# Reading a minibinder interface on gluconokinase

A lone tryptophan sits at one side of this site on gluconokinase from Heteroderinae, in a helix that runs beside hydrophobic strand residues and several acidic side chains. The binder is a helical miniprotein of 75 residues. All structures and binding effects here are model predictions, so experiments might tell a different story.

Target sequence: MVLPSVIIIGGVCGSGKSTIGKELAERIGYAFLDADDLHTDEAKAKMGRAESLSDAERMPWLARISEILNANTDEKFVVACSALKRKYRSALLNGKRSERDKAIVMLVVPEEILRQRTAQRRGHFANTNLIPSQLDDLELPSQNEQEESRVVIVDGTQKVDEIVEESIRKTEN

Starting binder: MDDDRERFREEARKELARFMAEIRERLRRNGRSYTSAQSDLFQRVLKAYMEALDNPDAFDGFKRRADEILDEVDQ

This is the structural model for those sequences.
């Protein structure tokens, strides 16, 4: 029973990426990274105005994440990263680490629950305004993607412990 | 010129690896895994590292920032 050394927790804003990622990391003894902290100041400002990022704007950010993961192969990470499109997921999985050494767990949550979760925060209008664009960007992993790469889907409406246990089970060899 | 940029990026990678090894050792000495507070410190160092990758003039600042953050880890 072997876990990948990198587990990426993905999903739309409000899906629980950071909460699940932190709990999983603590449980398995991995370092936790929040990929939103790795955006440039310009990208953060744009998202603060509720503007979506283009593929051209996201690809350098994904490259920064991938560089950290590949340069630190002795470390084990849980990474919260939305990873909404298939090409973003492919970029995150590609690199000098073995392909079996990384996995992506996509948290899937109905829009109504995403809106409820984000409306409870102080910055709720900005976060809520990003939900439509992120849902438009979201490419749920197809069966082919799940078979060809280490990408799995987990129901993000479960209890935290259940999501963590399912994520471990689905990413183990 | 490209050699200088790559040498600088290599030095930045080495400094990040030094920080990660040191924080892991301090966690081991205290019998602890990563906590929320230590993950926050780690992410501050990563932000400085990312800035240093984009701006060679920021490298000395990155090294100093990483050392300052390590001094905070034993809390």
């Amino acid at each position: 029973m072997v876990l990948p050394s990198v587990i990426i927790i993905g999903g739309v804003c409000g899906s629980g990426k950071s909460t699940i990622g932190k709990e999983l990391a603590e449980r398995i003894g991995y370092a936790f990274l929040d990929a939103d902290d790795l955006h440039t100041d310009e990208a953060k400002a744009k998202m603060g105005r509720a503007e979506s990022l283009s593929d051209a704007e996201r690809m350098p950010w994904l490259a920064r994440i991938s560089e950290i993961l590949n340069a630190n192969t002795d470390e084990k990470f849980v990474v919260a990263c939305s990873a909404l499109k298939r090409k973003y997921r492919s970029a995150l999985l590609n690199g000098k680490r073995s392909e079996r050494d990384k996995a992506i767990v996509m948290l899937v949550v109905p829009e109504e629950i995403l809106r409820q979760r984000t409306a409870q925060r102080r910055g709720h209008f900005a976060n809520t305004n990003l939900i439509p664009s992120q849902l438009d960007d979201l490419e749920l992993p197809s069966q082919n993607e799940q078979e060809e790469s280490r990408v799995v889907i987990v129901d993000g409406t479960q209890k935290v412990d259940e999501i963590v246990e399912e994520s471990i089970r689905k990413t183990e060899n | 010129m490209d050699d200088d940029r790559e040498r600088f990026r290599e030095e930045a990678r080495k400094e990040l690896a030094r920080f990660m090894a040191e924080i892991r050792e301090r966690l081991r000495r205290n019998g602890r895994s990563y906590t929320s507070a230590q993950s926050d410190l780690f992410q501050r160092v990563l932000k400085a590292y990312m800035e240093a990758l984009d701006n060679p003039d920021a490298f000395d600042g990155f090294k100093r920032r990483a050392d300052e953050i390590l001094d905070e880890v034993d809390q």

At the outset, the binder's second helix lays F42, L46, Y49 and M50 across target A31, L33, L38 and I68. Binder R13, R24 and D54 form salt bridges with target E67, E75 and R64, respectively. Every mutation is in the binder, and each design is compared with its parent, the best design so far.

## 1. S39→W

Does S39→W compromise recognition of the target? Yes, predicted recognition suffers. The serine, in the second helix, only grazes target F32, and with tryptophan the binder cannot be placed reliably. The large ring may not fit against this strand. The parent stays.

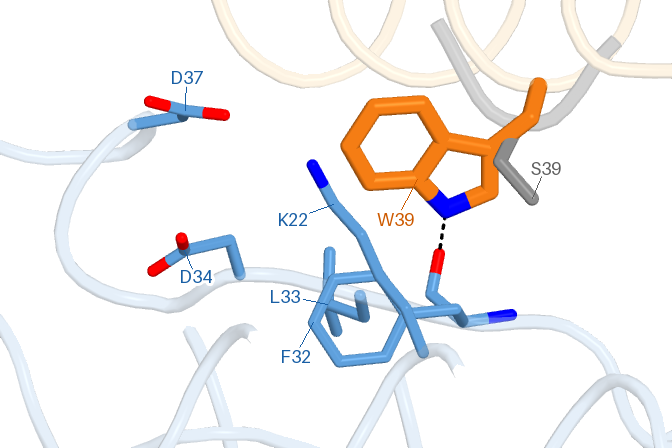
S39→W near target F32, L33 and D34, with the old side chain gray, the new one orange and target residues blue. The close-ups each come from a single predicted structure, whose polar contacts are dashed; some don't hold up in repeat predictions, and the text doesn't count them.

## 2. E51→N

Should we worry that E51→N might wreck binding? No, it is predicted to enhance it greatly. The second-helix glutamate has no stable partner, whereas asparagine hydrogen-bonds to target D41, including its backbone. Removing a negative charge near that aspartate may also help. Binder S39 gains a hydrogen bond to the backbone of target F32, while binder Y34 loses its contacts. This design becomes the parent.

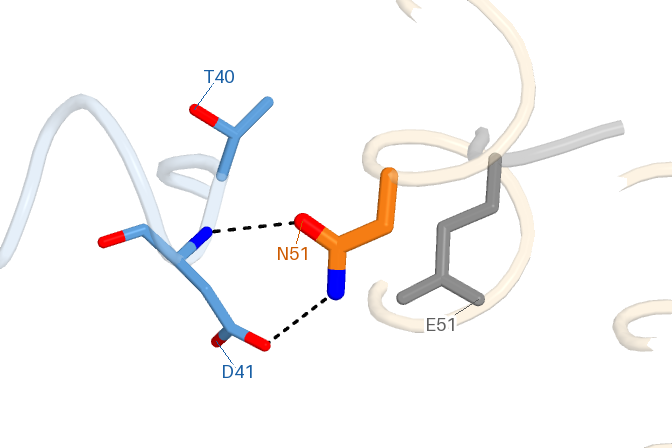
E51→N beside target T40 and D41.

## 3. R24→F and Y49→H

Do R24→F and Y49→H make the binder stick better? No, predicted binding is much worse. In the parent, first-helix R24 forms salt bridges with target D74 and E75, and second-helix Y49 rests on target I68. The double mutant has no trustworthy placement. Losing either the charge or the larger ring could be responsible, and neither mutation is kept.

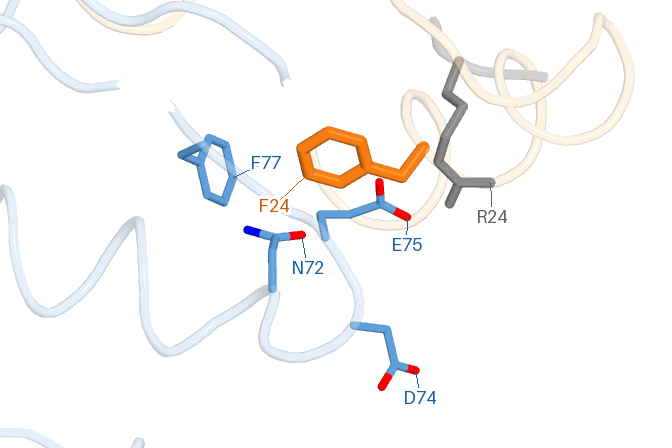
R24→F among target N72, D74, E75 and F77.

## 4. M50→L

How does M50→L affect the favorability of binding? It drops sharply in the prediction. Both side chains reach from the second helix to target R64, so the contacts explain little. Branched leucine may fit less well than flexible methionine, which stays.

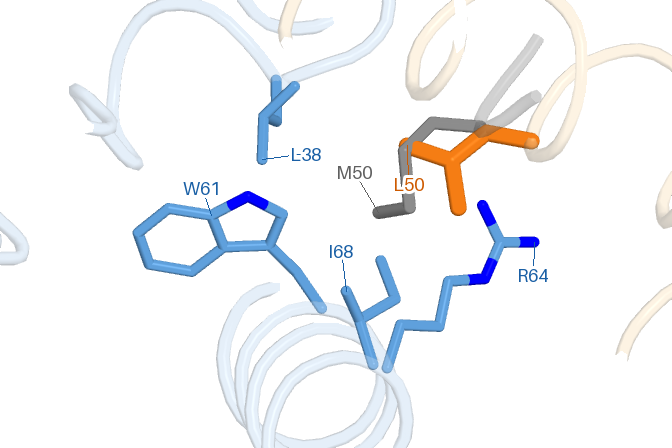
M50→L near target L38, W61, R64 and I68.

## 5. T35→N

Does T35→N compromise recognition? No, predicted recognition is essentially unaffected. At the start of the second helix, threonine touches target G29. Asparagine keeps that contact and hydrogen-bonds to the backbones of target A25 and E26, yet brings no clear benefit. The parent stands.

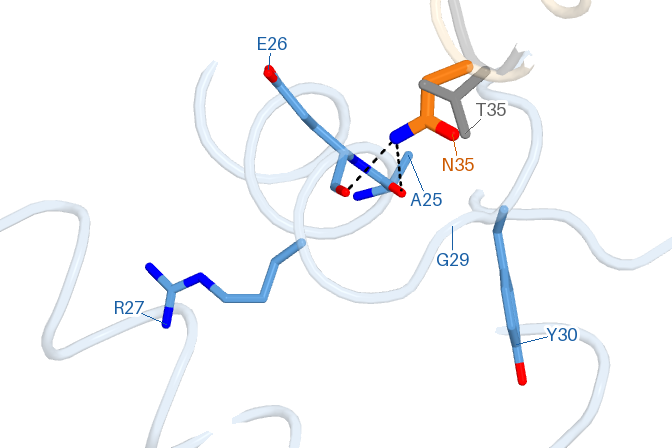
T35→N beside target A25, E26 and G29.

## 6. L53→V

Is there reason to fear that L53→V ruins binding? No, binding is expected to strengthen considerably. In the loop after the second helix, leucine makes no lasting contact, but valine lies against target R64. Binder R9 also meets R64, and binder L46 reaches target L38, suggesting that the shorter side chain lets the surfaces settle together. This design is the new parent.

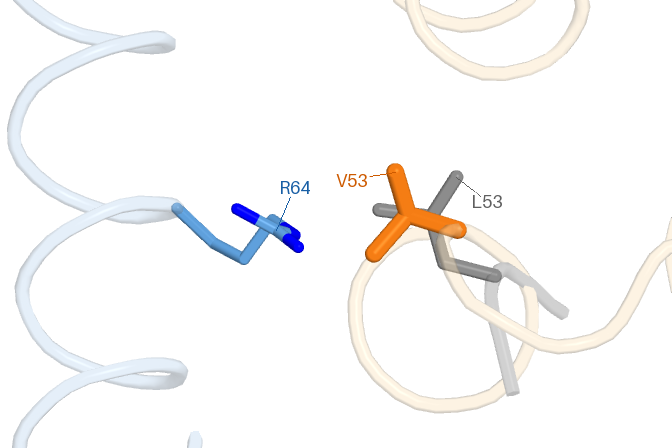
L53→V next to target R64.

## 7. N51→T

Does N51→T give a better grip on the target? No, predicted binding stays roughly where it is. Threonine loses the hydrogen bond to the backbone of target D41, while binder K47 gains a salt bridge with target D37. That may compensate, or the earlier gain may owe more to removing glutamate than to adding asparagine. N51 is retained.

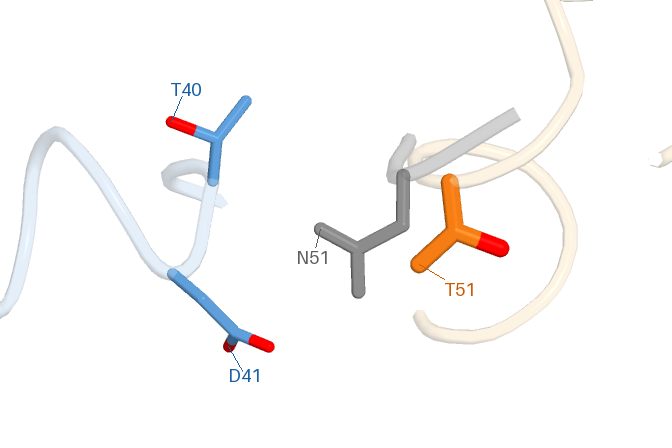
N51→T beside target T40 and D41.

## 8. F42→L

What does F42→L do to the favorability of binding? The computed favorability falls steeply. From the second helix, phenylalanine spans target A31, E75 and F77, whereas leucine touches only target L33. This patch appears to need the reach of a broad ring, and F42 stays.

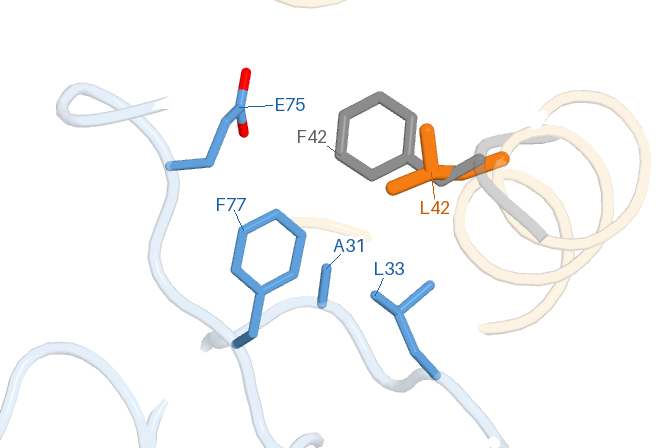
F42→L among target A31, L33, E75 and F77.

## 9. R13→L

Is recognition compromised by R13→L? No, it is predicted to hold steady. The first helix gives up a salt bridge with target E67 for leucine contacts with target E67, I68 and A71. The trade seems even, and the parent is unchanged.

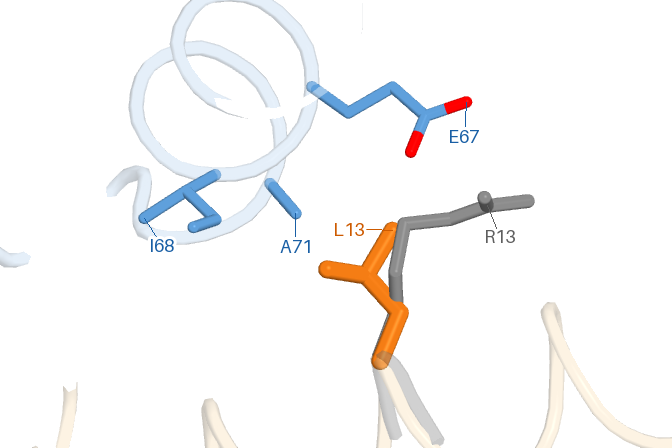
R13→L facing target E67, I68 and A71.

## 10. S39→N

Should we be concerned that S39→N damages binding? Yes, binding is predicted to worsen greatly. Both residues touch target F32 and hydrogen-bond to its backbone, although binder Q43 loses its side-on contact with target D34. These contacts hardly explain so large a drop. Taken with the tryptophan result, it suggests tight space, and serine remains.

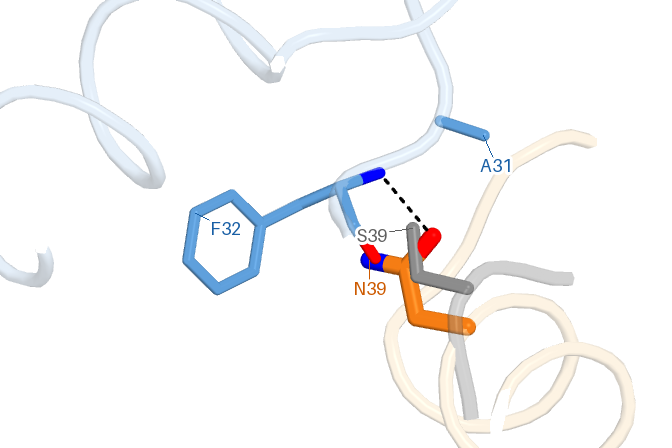
S39→N against target A31 and F32.

## 11. Q43→R

Does Q43→R help the binder stick? No, modelled binding is about the same. The second-helix glutamine hydrogen-bonds to the backbone of target D34. Arginine instead leans on target D37, without a salt bridge despite the opposite charges. Q43 is kept.

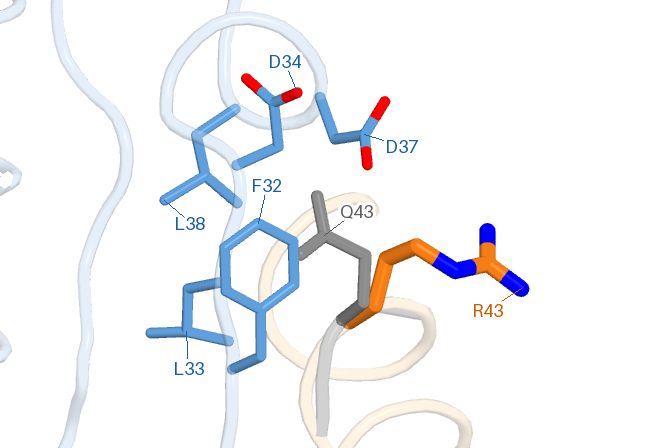
Q43→R near target D34, D37 and L38.

## 12. A21→N

How does the favorability of binding respond to A21→N? It is essentially unchanged in the model. The first-helix alanine just brushes target E75 and asparagine finds no regular partner, so this position seems peripheral. The parent carries on.

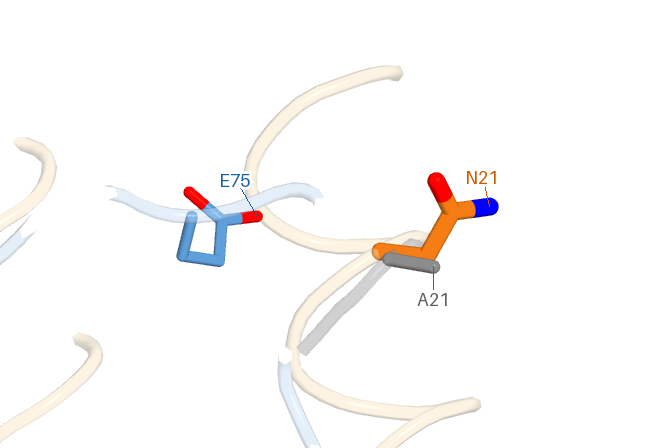
A21→N near target E75.

## 13. M20→Y and Q38→Y

Do M20→Y and Q38→Y compromise recognition? Yes, severely, according to the prediction. In the first helix, position 20 exchanges target F77 for N72. In the second, Y38 presses on target E75, which glutamine scarcely reaches. Binder F42 loses target A31 and E75, so the new rings may crowd it, though neither can be blamed alone. Both are dropped.

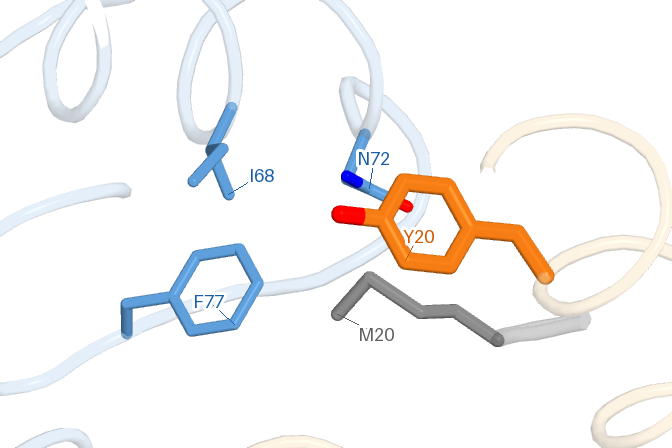
M20→Y among target I68, N72 and F77.

## 14. R9→V

Is it a worry that R9→V could undermine binding? Yes, binding is predicted to weaken. The first-helix arginine lies against target R64 despite their like charges, while valine makes no consistent contact. The long side chain's packing may outweigh the repulsion, and R9 stays.

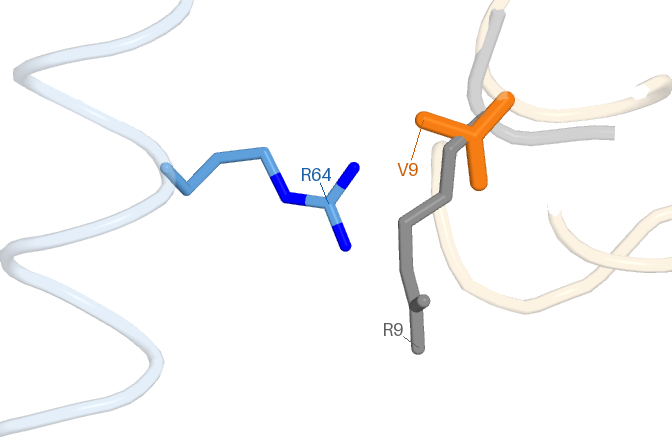
R9→V opposite target R64.

## 15. A17→V and A58→R

Do A17→V and A58→R make the binder hold on better? Yes, they improve predicted binding. In the first helix, alanine only skims target N72, while valine contacts both A71 and N72. In the third helix, previously unengaged position 58 forms a salt bridge with target E42. Either or both could supply the gain, and the pair enters the parent.

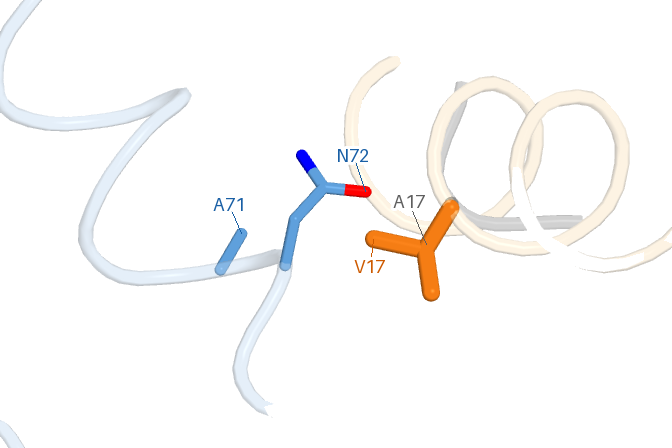
A17→V beside target A71 and N72.

## 16. T35→N and M50→L

How do T35→N and M50→L together affect the favorability of binding? It goes down in the prediction. Position 35 loses a hydrogen bond to target E26, while leucine keeps methionine's contacts with target L38, R64 and I68. Binder K47 loses its salt bridge to target D41, and binder N51 loses a hydrogen bond there. The earlier single mutations point toward leucine as the cause, though in a different parent. Neither is adopted.

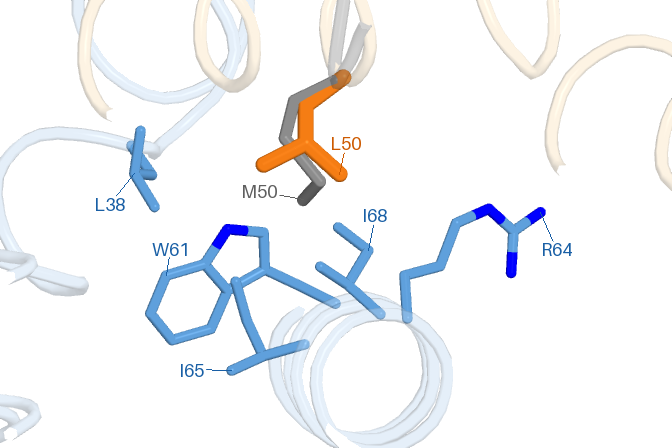
M50→L among target L38, W61, R64 and I68.

## 17. A21→K and Q38→F

Do A21→K and Q38→F impair recognition? No, predicted recognition changes little. K21 finds no steady partner, even with target E75 nearby. F38 keeps glutamine's contact with target A31 and adds E75, while binder F42 leaves both for target L33. One ring may simply be standing in for another, and the parent is retained.

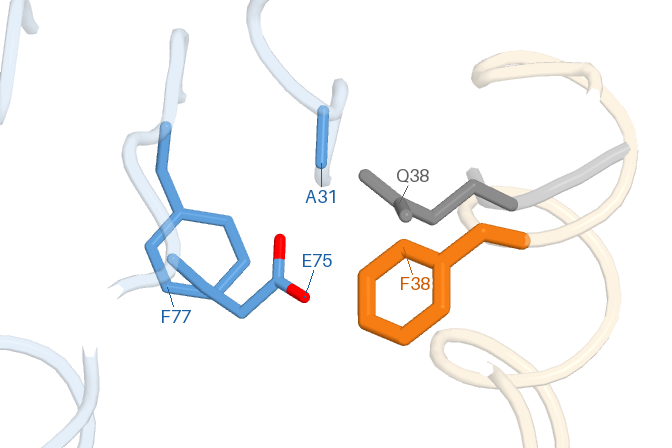
Q38→F near target A31, E75 and F77.

## The resulting binder

Design 15 is the best overall, carrying A17→V, E51→N, L53→V and A58→R. Its interface is modelled with confidence, and its predicted binding is far better than that of the starting binder.

Final sequence: MDDDRERFREEARKELVRFMAEIRERLRRNGRSYTSAQSDLFQRVLKAYMNAVDNPDRFDGFKRRADEILDEVDQ

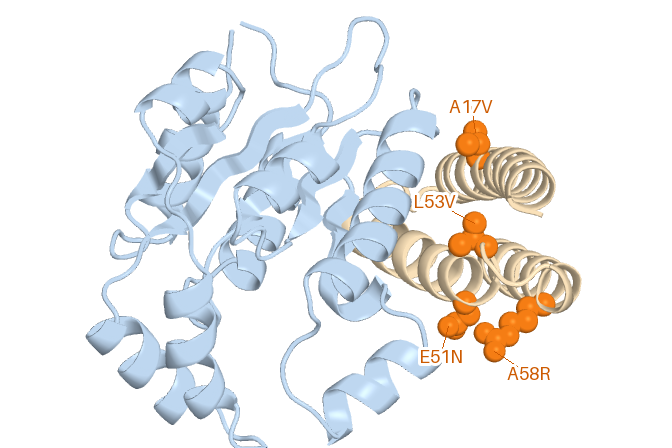
The whole final complex, with the target pale blue, the binder pale orange and side chains that differ from the start as orange spheres.

## What this target wants

The predictions favor a closely fitted hydrophobic center: an aromatic ring at binder position 42 over target A31 and F77, methionine at 50 against target L38, R64 and I68, and a small serine at 39 beside target F32. Binder L46 and Y49 also cover target I68, and binder M20 meets target F77, although their individual contributions are not isolated.

Around target R64, the model prefers compact valine at binder position 53 and long arginine at 9. Near target D41, it favors a neutral polar residue at 51. Binder V17 and R58 help as a pair, and binder R24 supplies a salt bridge to target E75. Positions 13, 21, 35 and 43 appear more forgiving.

The predictions argue against larger residues at 39, leucine at 42 or 50, valine at 9 and glutamate at 51. They also disfavor the paired tyrosines at 20 and 38, and F24 combined with H49.